Substitutions in an antibody Fv against holo-[acyl-carrier-protein] synthase

The target is bacterial holo-[acyl-carrier-protein] synthase: MSKIIGVGTDIVEVGRVLKSCEKHSFLNKYYTEAERELIKRRKSCAATNFAGKEAVAKAFGTGFLNCMPEDIEILRDEKGKPYVNLSEKAEKIVKEKGITKIHISLSDTDKLAMAYAVAEGD

The starting Fv, with VH and VL each numbered sequentially: VH: EVQLVESGGGLVQPGGSLRLSCAASGFWSRWRPYNWVRQAPGKGLEWVGQIGGISNDGTTHYAESVKGRFTISRDDSKNSLYLQMNSLKTEDTAVYYCARRPIGKRGFDYWGQGTTVTVSS VL: DIVMTQTPLSLSVTPGQPASISCKSSQSMLDGNGYSAFNWVLQKPGQSPQRLIYEDSNRDSGVPDRFSGSGSGTDFTLKISRVEAEDVGVYYCMQESYTLTFGQGTKLEIK

Backbone model:
């Protein structure tokens, strides 16, 4: 029987994230290569992924104390469903916390992006 | 340090079956996709398929040339990737590699040494 | 699915001369849900393939600056400004999405 280990949510202003992405340093620091390709084709993904990384970090219960935003990669499958990949650093955190699966949901308007994350354990 | 080692290759007749394994040492992640790539003698690389990680529910994708005949599976408790090959054809003769995608980057950061499959009468 | 077509399939180059390899994809890397990516890889004789160029034009760690990638959408080019003996091998373009596709490969040899 699985358990909920943590949950997280976040809401951000789309315009503010997109303006930050105009800075090369921000874009390269916050997003992986795969995420930057996603954002290149669909700029609103910058905001929803930003919210998603915050939500996942909150679900860990740590925020970004022991990992950075690029350690939590958020991509889309062929049907557009978001999913999470983790760096080695982030994997150590989830192993420590007993997290075995992460669920994520993303939503946006032209002004706001939000994310919800559930960390599940066995 | 990651090391990927393929095994299970051999000689098999057309129509036969073979199961390849790829064992990882150093690092294995339930969160990462793993891939099979093959190279026929004197030919270029051909991607065979991918199995996703736990967040992607282990979703598999296959090249059209093997779809319906090959099945990729993984066992995260054994740090292992598998390729079940059924209804083998002479065109499936190749060196089979398992490969891992890097964290946050595109391409493959680790490849195995390969295992040879020969499909011949 | 996406087909990657390389030209030429073989190059024979005098050391010190430039080389150029083209790759055309059947679909734009700018279309879809935005998760398609373009790479160049090199397979040296007897070795596993290694990435040269990612995100269209960025050199991977340790790749000499005589290699450059360019292009977008459907048309991509890898250039070697001055070919050296160590550059021999087979060059592949490659797309990555929920599937992966290699070009046919371009074999580079030294005259």
């Amino acid at each position: 029987m699985s358990k909920i280990i943590g949950v997280g949510t976040d809401i951000v202003e789309v315009g503010r994230v997109l303006k930050s992405c105009e800075k090369h340093s921000f874009l390269n620091k916050y997003y992986t290569e795969a995420e930057r390709e996603l954002i290149k084709r669909r700029k609103s993904c910058a905001a929803t992924n930003f919210a998603g990384k915050e939500a996942v970090a909150k679900a860990f219960g740590t925020g970004f104390l022991n990992c950075m935003p690029e350690d939590i990669e958020i991509l889309r499958d062929e049907k557009g469903k978001p999913y999470v990949n983790l760096s080695e650093k982030a994997e150590k955190i989830v192993k420590e916390k007993g997290i075995t699966k992460i669920h994520i949901s993303l939503s946006d308007t032209d002004k706001l992006a939000m994310a919800y994350a559930v960390a599940e354990g066995d | 340090e990651v090391q990927l080692v393929e095994s299970g290759g051999g000689l098999v007749q057309p129509g036969g079956s073979l199961r390849l394994s790829c064992a990882a040492s150093g690092f294995w992640s339930r969160w990462r996709p793993y891939n099979w790539v093959r190279q026929a003698p004197g030919k270029g690389l051909e991607w065979v398929g991918q199995i996703g990680g736990i967040s992607n529910d282990g979703t598999t994708h296959y090249a059209e040339s093997v779809k319906g005949r090959f099945t990729i599976s993984r066992d995260d408790s054994k740090n292992s990737l598998y390729l079940q090959m059924n209804s083998l054809k002479t065109e499936d003769t190749a060196v089979y590699y398992c490969a891992r995608r890097p964290i946050g980057k595109r391409g493959f950061d680790y490849w195995g040494q390969g295992t040879t499959v020969t499909v011949s009468s | 699915d996406i087909v990657m077509t390389q030209t030429p399939l073989s190059l024979s180059v005098t050391p010190g001369q430039p080389a150029s390899i083209s790759c055309k994809s059947s679909q734009s890397m700018l279309d879809g849900n935005g998760y398609s990516a373009f790479n160049w890889v090199l397979q040296k004789p007897g070795q596993s393939p290694q990435r040269l160029i990612y995100e269209d034009s960025n050199r991977d760690s340790g790749v000499p600056d005589r290699f450059s990638g360019s292009g977008s959408g459907t048309d991509f080019t890898l250039k070697i400004s001055r070919v050296e003996a160590e550059d021999v091998g087979v060059y592949y373009c490659m797309q990555e999405s929920y599937t992966l596709t290699f070009g046919q490969g371009t074999k580079l040899e030294i005259k």

Every structure and every effect on binding described here is inferred by computation, not observed in an experiment.

Round 1 makes the substitution G32L in CDR-L1 of VL, where the glycine has no persistent contact with the target. The modelled interaction is essentially unchanged, and the starting design remains the running best. The leucine finds no steady partner either, which probably explains why the added bulk earns nothing. Elsewhere, VH Arg106 trades its contact with target Ala34 for a salt bridge to target Glu37.

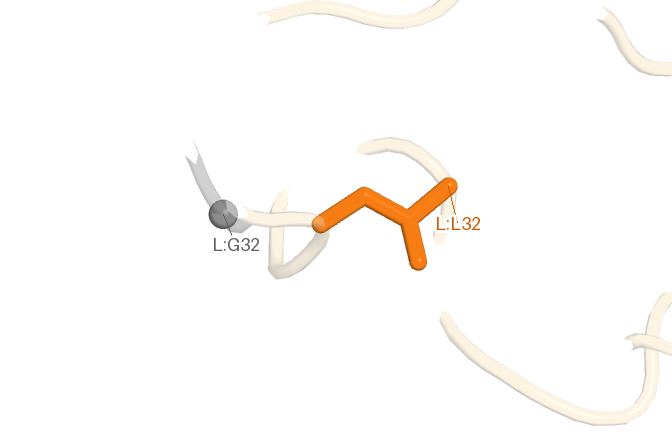
VL G32L, with the old binder laid onto the new pose, the old residue gray and the new orange; target residues, blue in close-ups, are too distant to appear. Here and below, any dashes link polar atoms that lie close in one sampled model; only those that persist from model to model count as bonds in the text.

Round 2 combines VH I54M in CDR-H2 with VL Y54K in the framework. The isoleucine rests against target Lys101, and the tyrosine against target Glu33. The predicted effect is strongly negative, and both substitutions are dropped. The Fv can no longer be placed reliably on the target, so there are no new contacts to read. Replacing a branched side chain and a ring with flexible chains may loosen the packing, but neither change can be blamed individually.

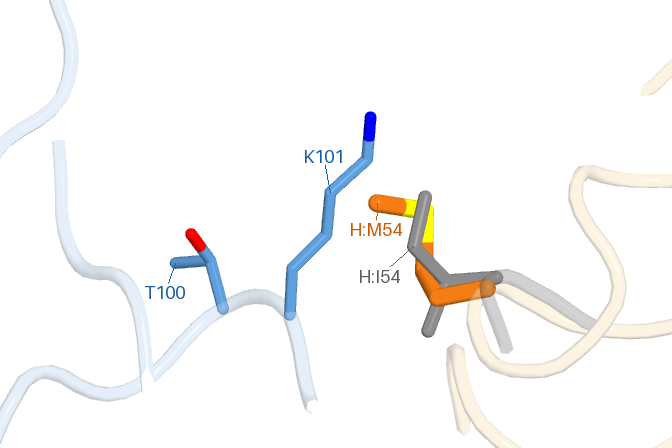
VH I54M beside target Thr100 and Lys101.

Round 3 tries VH W31F in CDR-H1. The tryptophan lies against a patch formed by target Leu86, Glu91, Val94, Thr100, Lys101 and Ile102. The predicted effect is neutral, so the running best keeps tryptophan. Phenylalanine covers most of the same patch, giving up target Glu91 while adding a main-chain hydrogen bond with target Leu86. A smaller aromatic ring seems able to do much the same job.

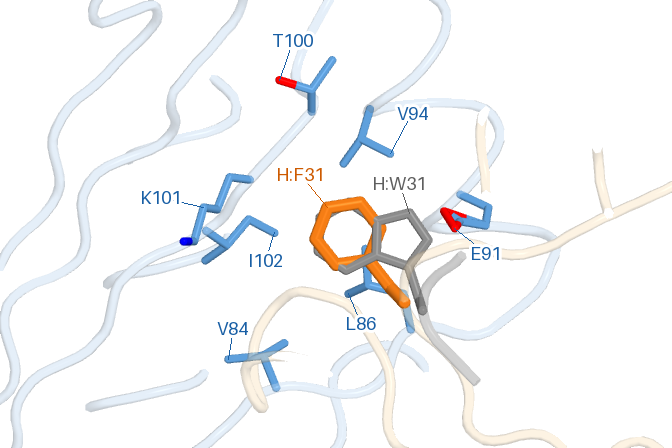
VH W31F among target Leu86, Glu91, Val94 and Ile102.

Round 4 pairs VH G104S in CDR-H3 with VL E55D in CDR-L2. The glycine shares a main-chain hydrogen bond with target Glu33. The glutamate forms a salt bridge with target Arg36, but also sits near the like charges of target Glu33 and Glu37. The modelled interaction gets much weaker, and the pair is discarded. No dependable binding arrangement emerges, leaving the cause open. The shorter aspartate might reach the arginine poorly while still being repelled by its acidic neighbours, or serine might disturb the loop.

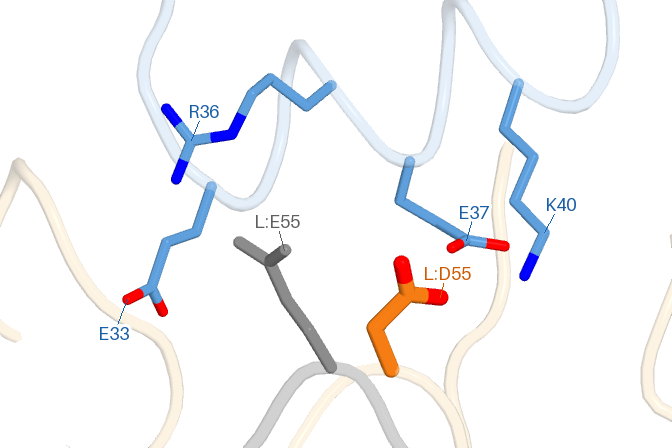
VL E55D near target Glu33, Arg36, Glu37 and Lys40.

Round 5 makes VL E55A alone, replacing that same glutamate, which pairs with target Arg36 and leans on target Glu37. The modelled interaction holds about level, and the running best stands. Alanine still touches target Glu37, but the salt bridge and the like-charge contacts vanish together, so loss and relief plausibly cancel. Target Glu37 also exchanges a contact with VL Ala37 for a salt bridge with VH Arg106.

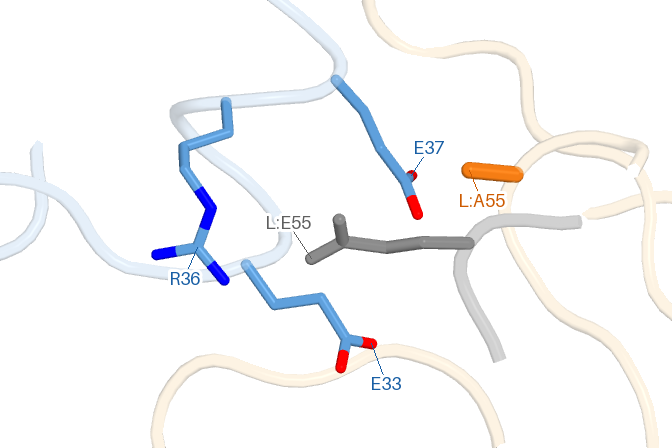
VL E55A with target Glu33, Arg36 and Glu37.

Round 6 introduces VH R106V in CDR-H3. The arginine touches target Ala34 and uses its backbone to hydrogen-bond to target Glu33. There is no appreciable predicted effect, and the substitution is not kept. Valine preserves the hydrogen bond and sits against both target residues. In this pose the position appears to rely on its backbone and simple packing more than on its charge.

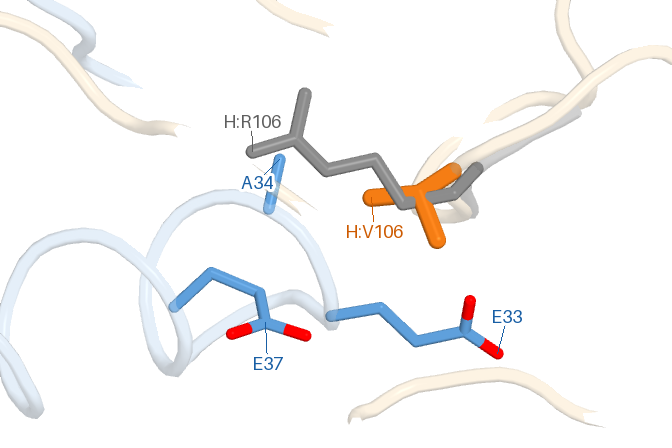
VH R106V next to target Glu33, Ala34 and Glu37.

Round 7 combines VH W31R and VH R106L. The tryptophan covers the patch around target Leu86, Val94 and Ile102, while the arginine meets target Glu33 and Ala34. Together they have a large negative predicted effect, and neither is retained. The complex is too uncertain to yield contacts. Since VH position 106 tolerates valine, suspicion falls on placing a charge against the largely nonpolar patch at VH position 31, although this round does not isolate it.

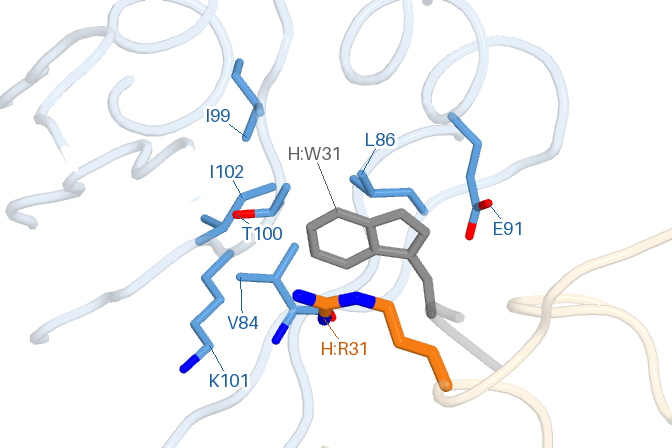
VH W31R with target Leu86, Glu91, Ile99 and Ile102.

Round 8 makes VH S55N in CDR-H2, where serine touches target Val84 and hydrogen-bonds to its backbone. The modelled interaction gets stronger, and this design becomes the running best. Asparagine keeps those contacts and also reaches target Ile102, both packing against it and bonding to its backbone. Its longer amide side chain probably helps in this pose by bridging the target's strands. Elsewhere, VH Arg30 gains a hydrogen bond to the backbone of target Thr100, VH Trp31 reaches target Ile99, and VH Arg106 pairs with target Glu37.

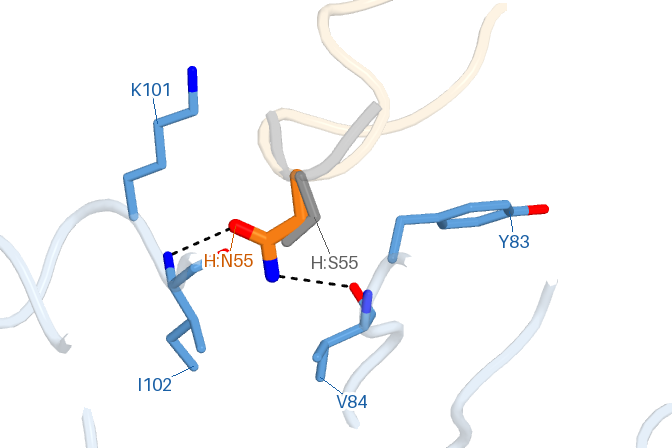
VH S55N beside target Tyr83, Val84, Lys101 and Ile102.

Round 9 brings together VH R32L in CDR-H1 and VH G104K in CDR-H3. In the running best, the arginine only grazes target Leu86, Glu88 and Glu91, and the glycine has its main-chain bond with target Glu33. The predicted effect is positive, and both substitutions are carried forward. Leucine just brushes target Leu86. Lysine preserves the main-chain bond and adds salt bridges to target Glu70 and Asp71. Reaching this acidic pair is the likeliest source of the gain, though the two substitutions are not tested apart.

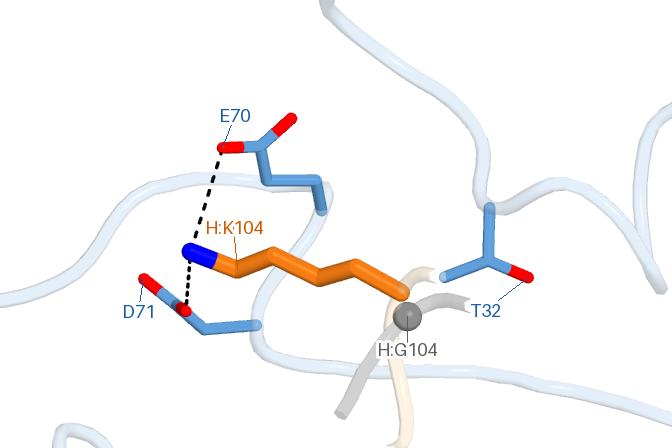
VH G104K with target Thr32, Glu70 and Asp71.

Round 10 changes neighbours in CDR-L1, with VL G34Q and VL Y35H. The glycine backbone hydrogen-bonds to target Arg41, and the tyrosine lies against target Glu37 and Arg41. The modelled interaction comes out about the same, so neither is adopted. Glutamine makes only glancing contacts, histidine settles against target Leu38 and Leu75, and the backbone of VL Ser36 takes over the bond to target Arg41. The loop seems to exchange one set of contacts for another of similar worth.

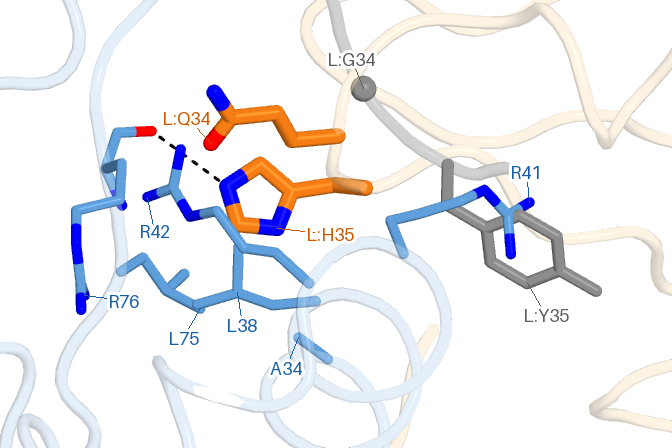
VL G34Q and Y35H near target Leu38, Arg41 and Leu75, with the old binder laid onto the new pose.

Round 11 tests VH D57S in CDR-H2. The aspartate forms salt bridges with target Lys81 and Lys101. With serine, the modelled interaction gets far weaker, and the aspartate stays. The short, neutral side chain holds no lasting contact with the target, which suggests that a negative charge between these lysines is an important anchor. Farther away, VH His61 gains a hydrogen bond to target Glu78, and VL Gly34 loses its bond to target Arg41.

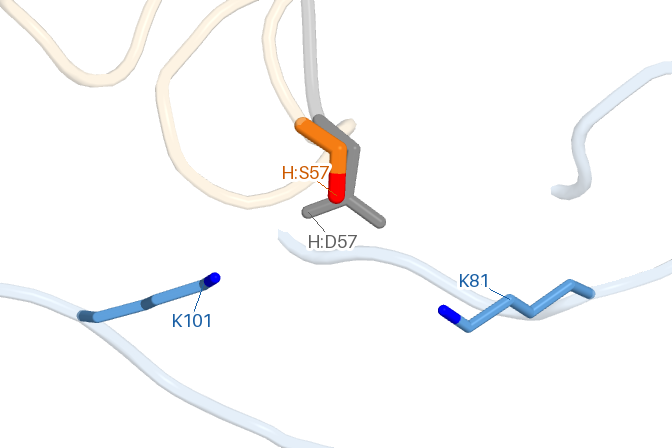
VH D57S with target Lys81 and Lys101.

Round 12 applies VH W31F to the current running best, whose tryptophan covers its original patch plus target Ile99. The predicted effect is positive, and phenylalanine joins the running best. The ring contacts a smaller area, comprising target Leu86, Glu91, Val94 and Thr100, while the backbone of VH Arg30 gains a hydrogen bond to target Glu91. The contacts do not fully explain the gain. Because the same substitution is neutral in round 3, the intervening changes may let the loop settle better around a smaller ring.

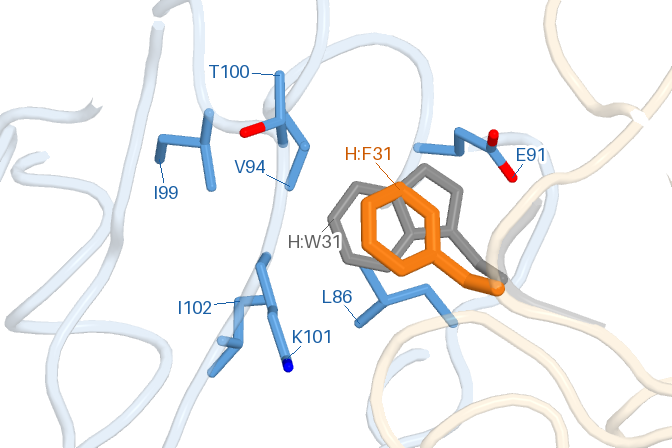
VH W31F among target Leu86, Glu91, Val94, Ile99 and Thr100.

Round 13 makes VL N33E in CDR-L1, at an asparagine with no stable partner on the target. Little changes in the modelled interaction, and asparagine is retained. The glutamate only skims target Arg41, apparently too loosely for the opposite charges to form a useful salt bridge.

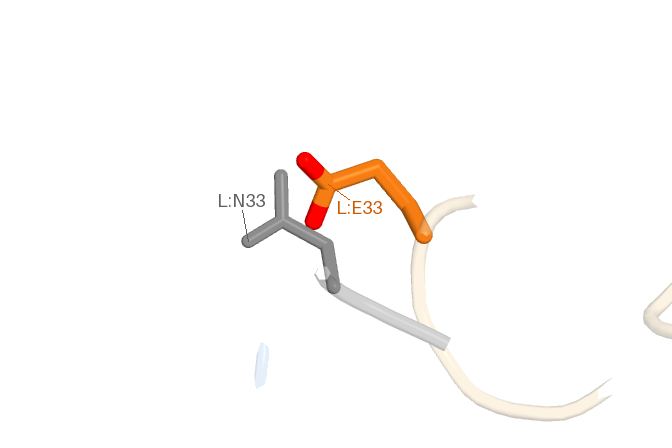
VL N33E, with no target residue near enough to be drawn.

Round 14 combines VH N55G with VL G32L. The asparagine bonds to the backbones of target Val84 and Ile102, while the VL glycine lightly brushes target Arg41. The modelled interaction gets stronger, and both substitutions enter the running best. VH Gly55 only grazes target Tyr83 and Val84, VL Leu32 rests against target Glu78, and the pose shifts. VH Phe27 gains target Lys92 and Lys95, and the backbone of VH Trp28 bonds to the latter, while VH Ser29 and Phe31 give up some contacts. The new placement may repay the loss of the asparagine's bonds. VL G32L alone is neutral in round 1, but that is a different background, so the credit cannot be divided.

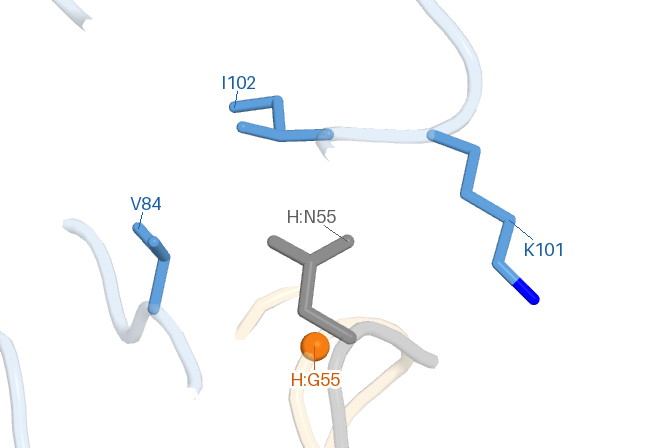
VH N55G near target Val84, Lys101 and Ile102.

Round 15 tries VH R30D in CDR-H1. The arginine lies along target Glu91 and Lys95, holds that glutamate through a salt bridge and a backbone hydrogen bond, and bonds to the main chain of target Ile99. The predicted effect is strongly negative, so arginine stays. Aspartate keeps the backbone bond and pairs with target Lys95, but puts a like charge beside target Glu91 and no longer reaches target Ile99. Neighbouring VH Phe31 also loses its backbone bonds. Repulsion and an unsettled loop probably outweigh the new salt bridge.

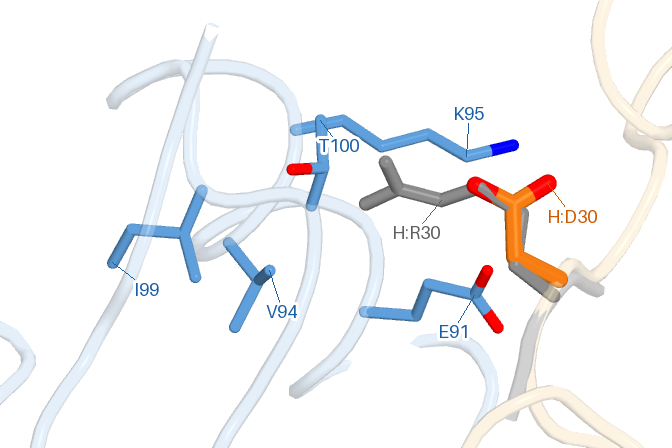
VH R30D with target Glu91, Lys95 and Ile99.

Round 16 pairs VL N33E with VL S97L in CDR-L3. The serine has no regular target contact, but the asparagine now nestles against target Leu38 and Leu75 and hydrogen-bonds with the backbones of target Leu38 and Arg76. The modelled interaction gets much weaker, and the running best is unchanged. Glutamate lies against target Lys40 instead, leucine scarcely reaches target Glu37, and CDR-H1 loses contacts with target Glu91 and Lys95, although CDR-H3 gains salt bridges. Unlike in round 13, the asparagine has bonds to lose, which may explain the difference, but the leucine could also contribute.

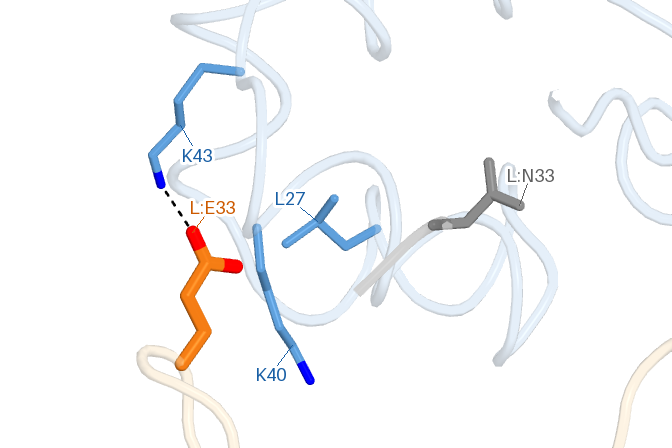
VL N33E near target Leu27, Lys40 and Lys43, with the old binder laid onto the new pose.

The best design overall comes from round 14, and its modelled interaction is far stronger than that of the starting Fv. It carries VH W31F, R32L, S55G (by way of asparagine) and G104K, together with VL G32L.

Its sequence is: VH: EVQLVESGGGLVQPGGSLRLSCAASGFWSRFLPYNWVRQAPGKGLEWVGQIGGIGNDGTTHYAESVKGRFTISRDDSKNSLYLQMNSLKTEDTAVYYCARRPIKKRGFDYWGQGTTVTVSS VL: DIVMTQTPLSLSVTPGQPASISCKSSQSMLDLNGYSAFNWVLQKPGQSPQRLIYEDSNRDSGVPDRFSGSGSGTDFTLKISRVEAEDVGVYYCMQESYTLTFGQGTKLEIK

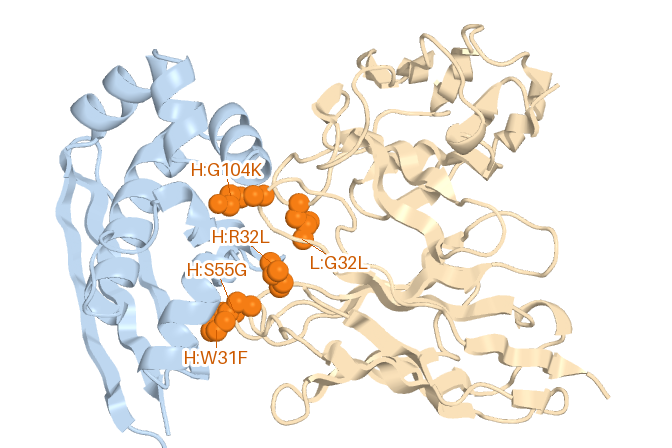
The whole final complex, with the target pale blue, the binder pale orange and the side chains that differ from the start as orange spheres.

Against this target, the predictions favor charges matched to each local patch. The clearest cases are an aspartate at VH 57, between target Lys81 and Lys101, and an arginine at VH 30, beside target Glu91. A lysine at VH 104 that reaches target Glu70 and Asp71 also looks useful, though its evidence comes from a paired substitution.

They also favor an aromatic ring at VH 31 against target Leu86 and Ile102, with phenylalanine matching or beating tryptophan depending on the background. VH Phe27 and Ile103 supply broad packing in the final model but are untested. Glycine at VH 55 and leucine at VL 32 are favored together, in a pose where a neutral asparagine at VL 33 can bond to the target's backbone.

The predictions argue against removing the charge at VH 57 or reversing it at VH 30. Less certainly, they disfavor a charge at VH 31, an acid at VL 33 once that residue is engaged, and the pairings of VH I54M with VL Y54K and VH G104S with VL E55D. A substitution that is neutral in one background deserves a fresh test once its neighbours or the pose have changed.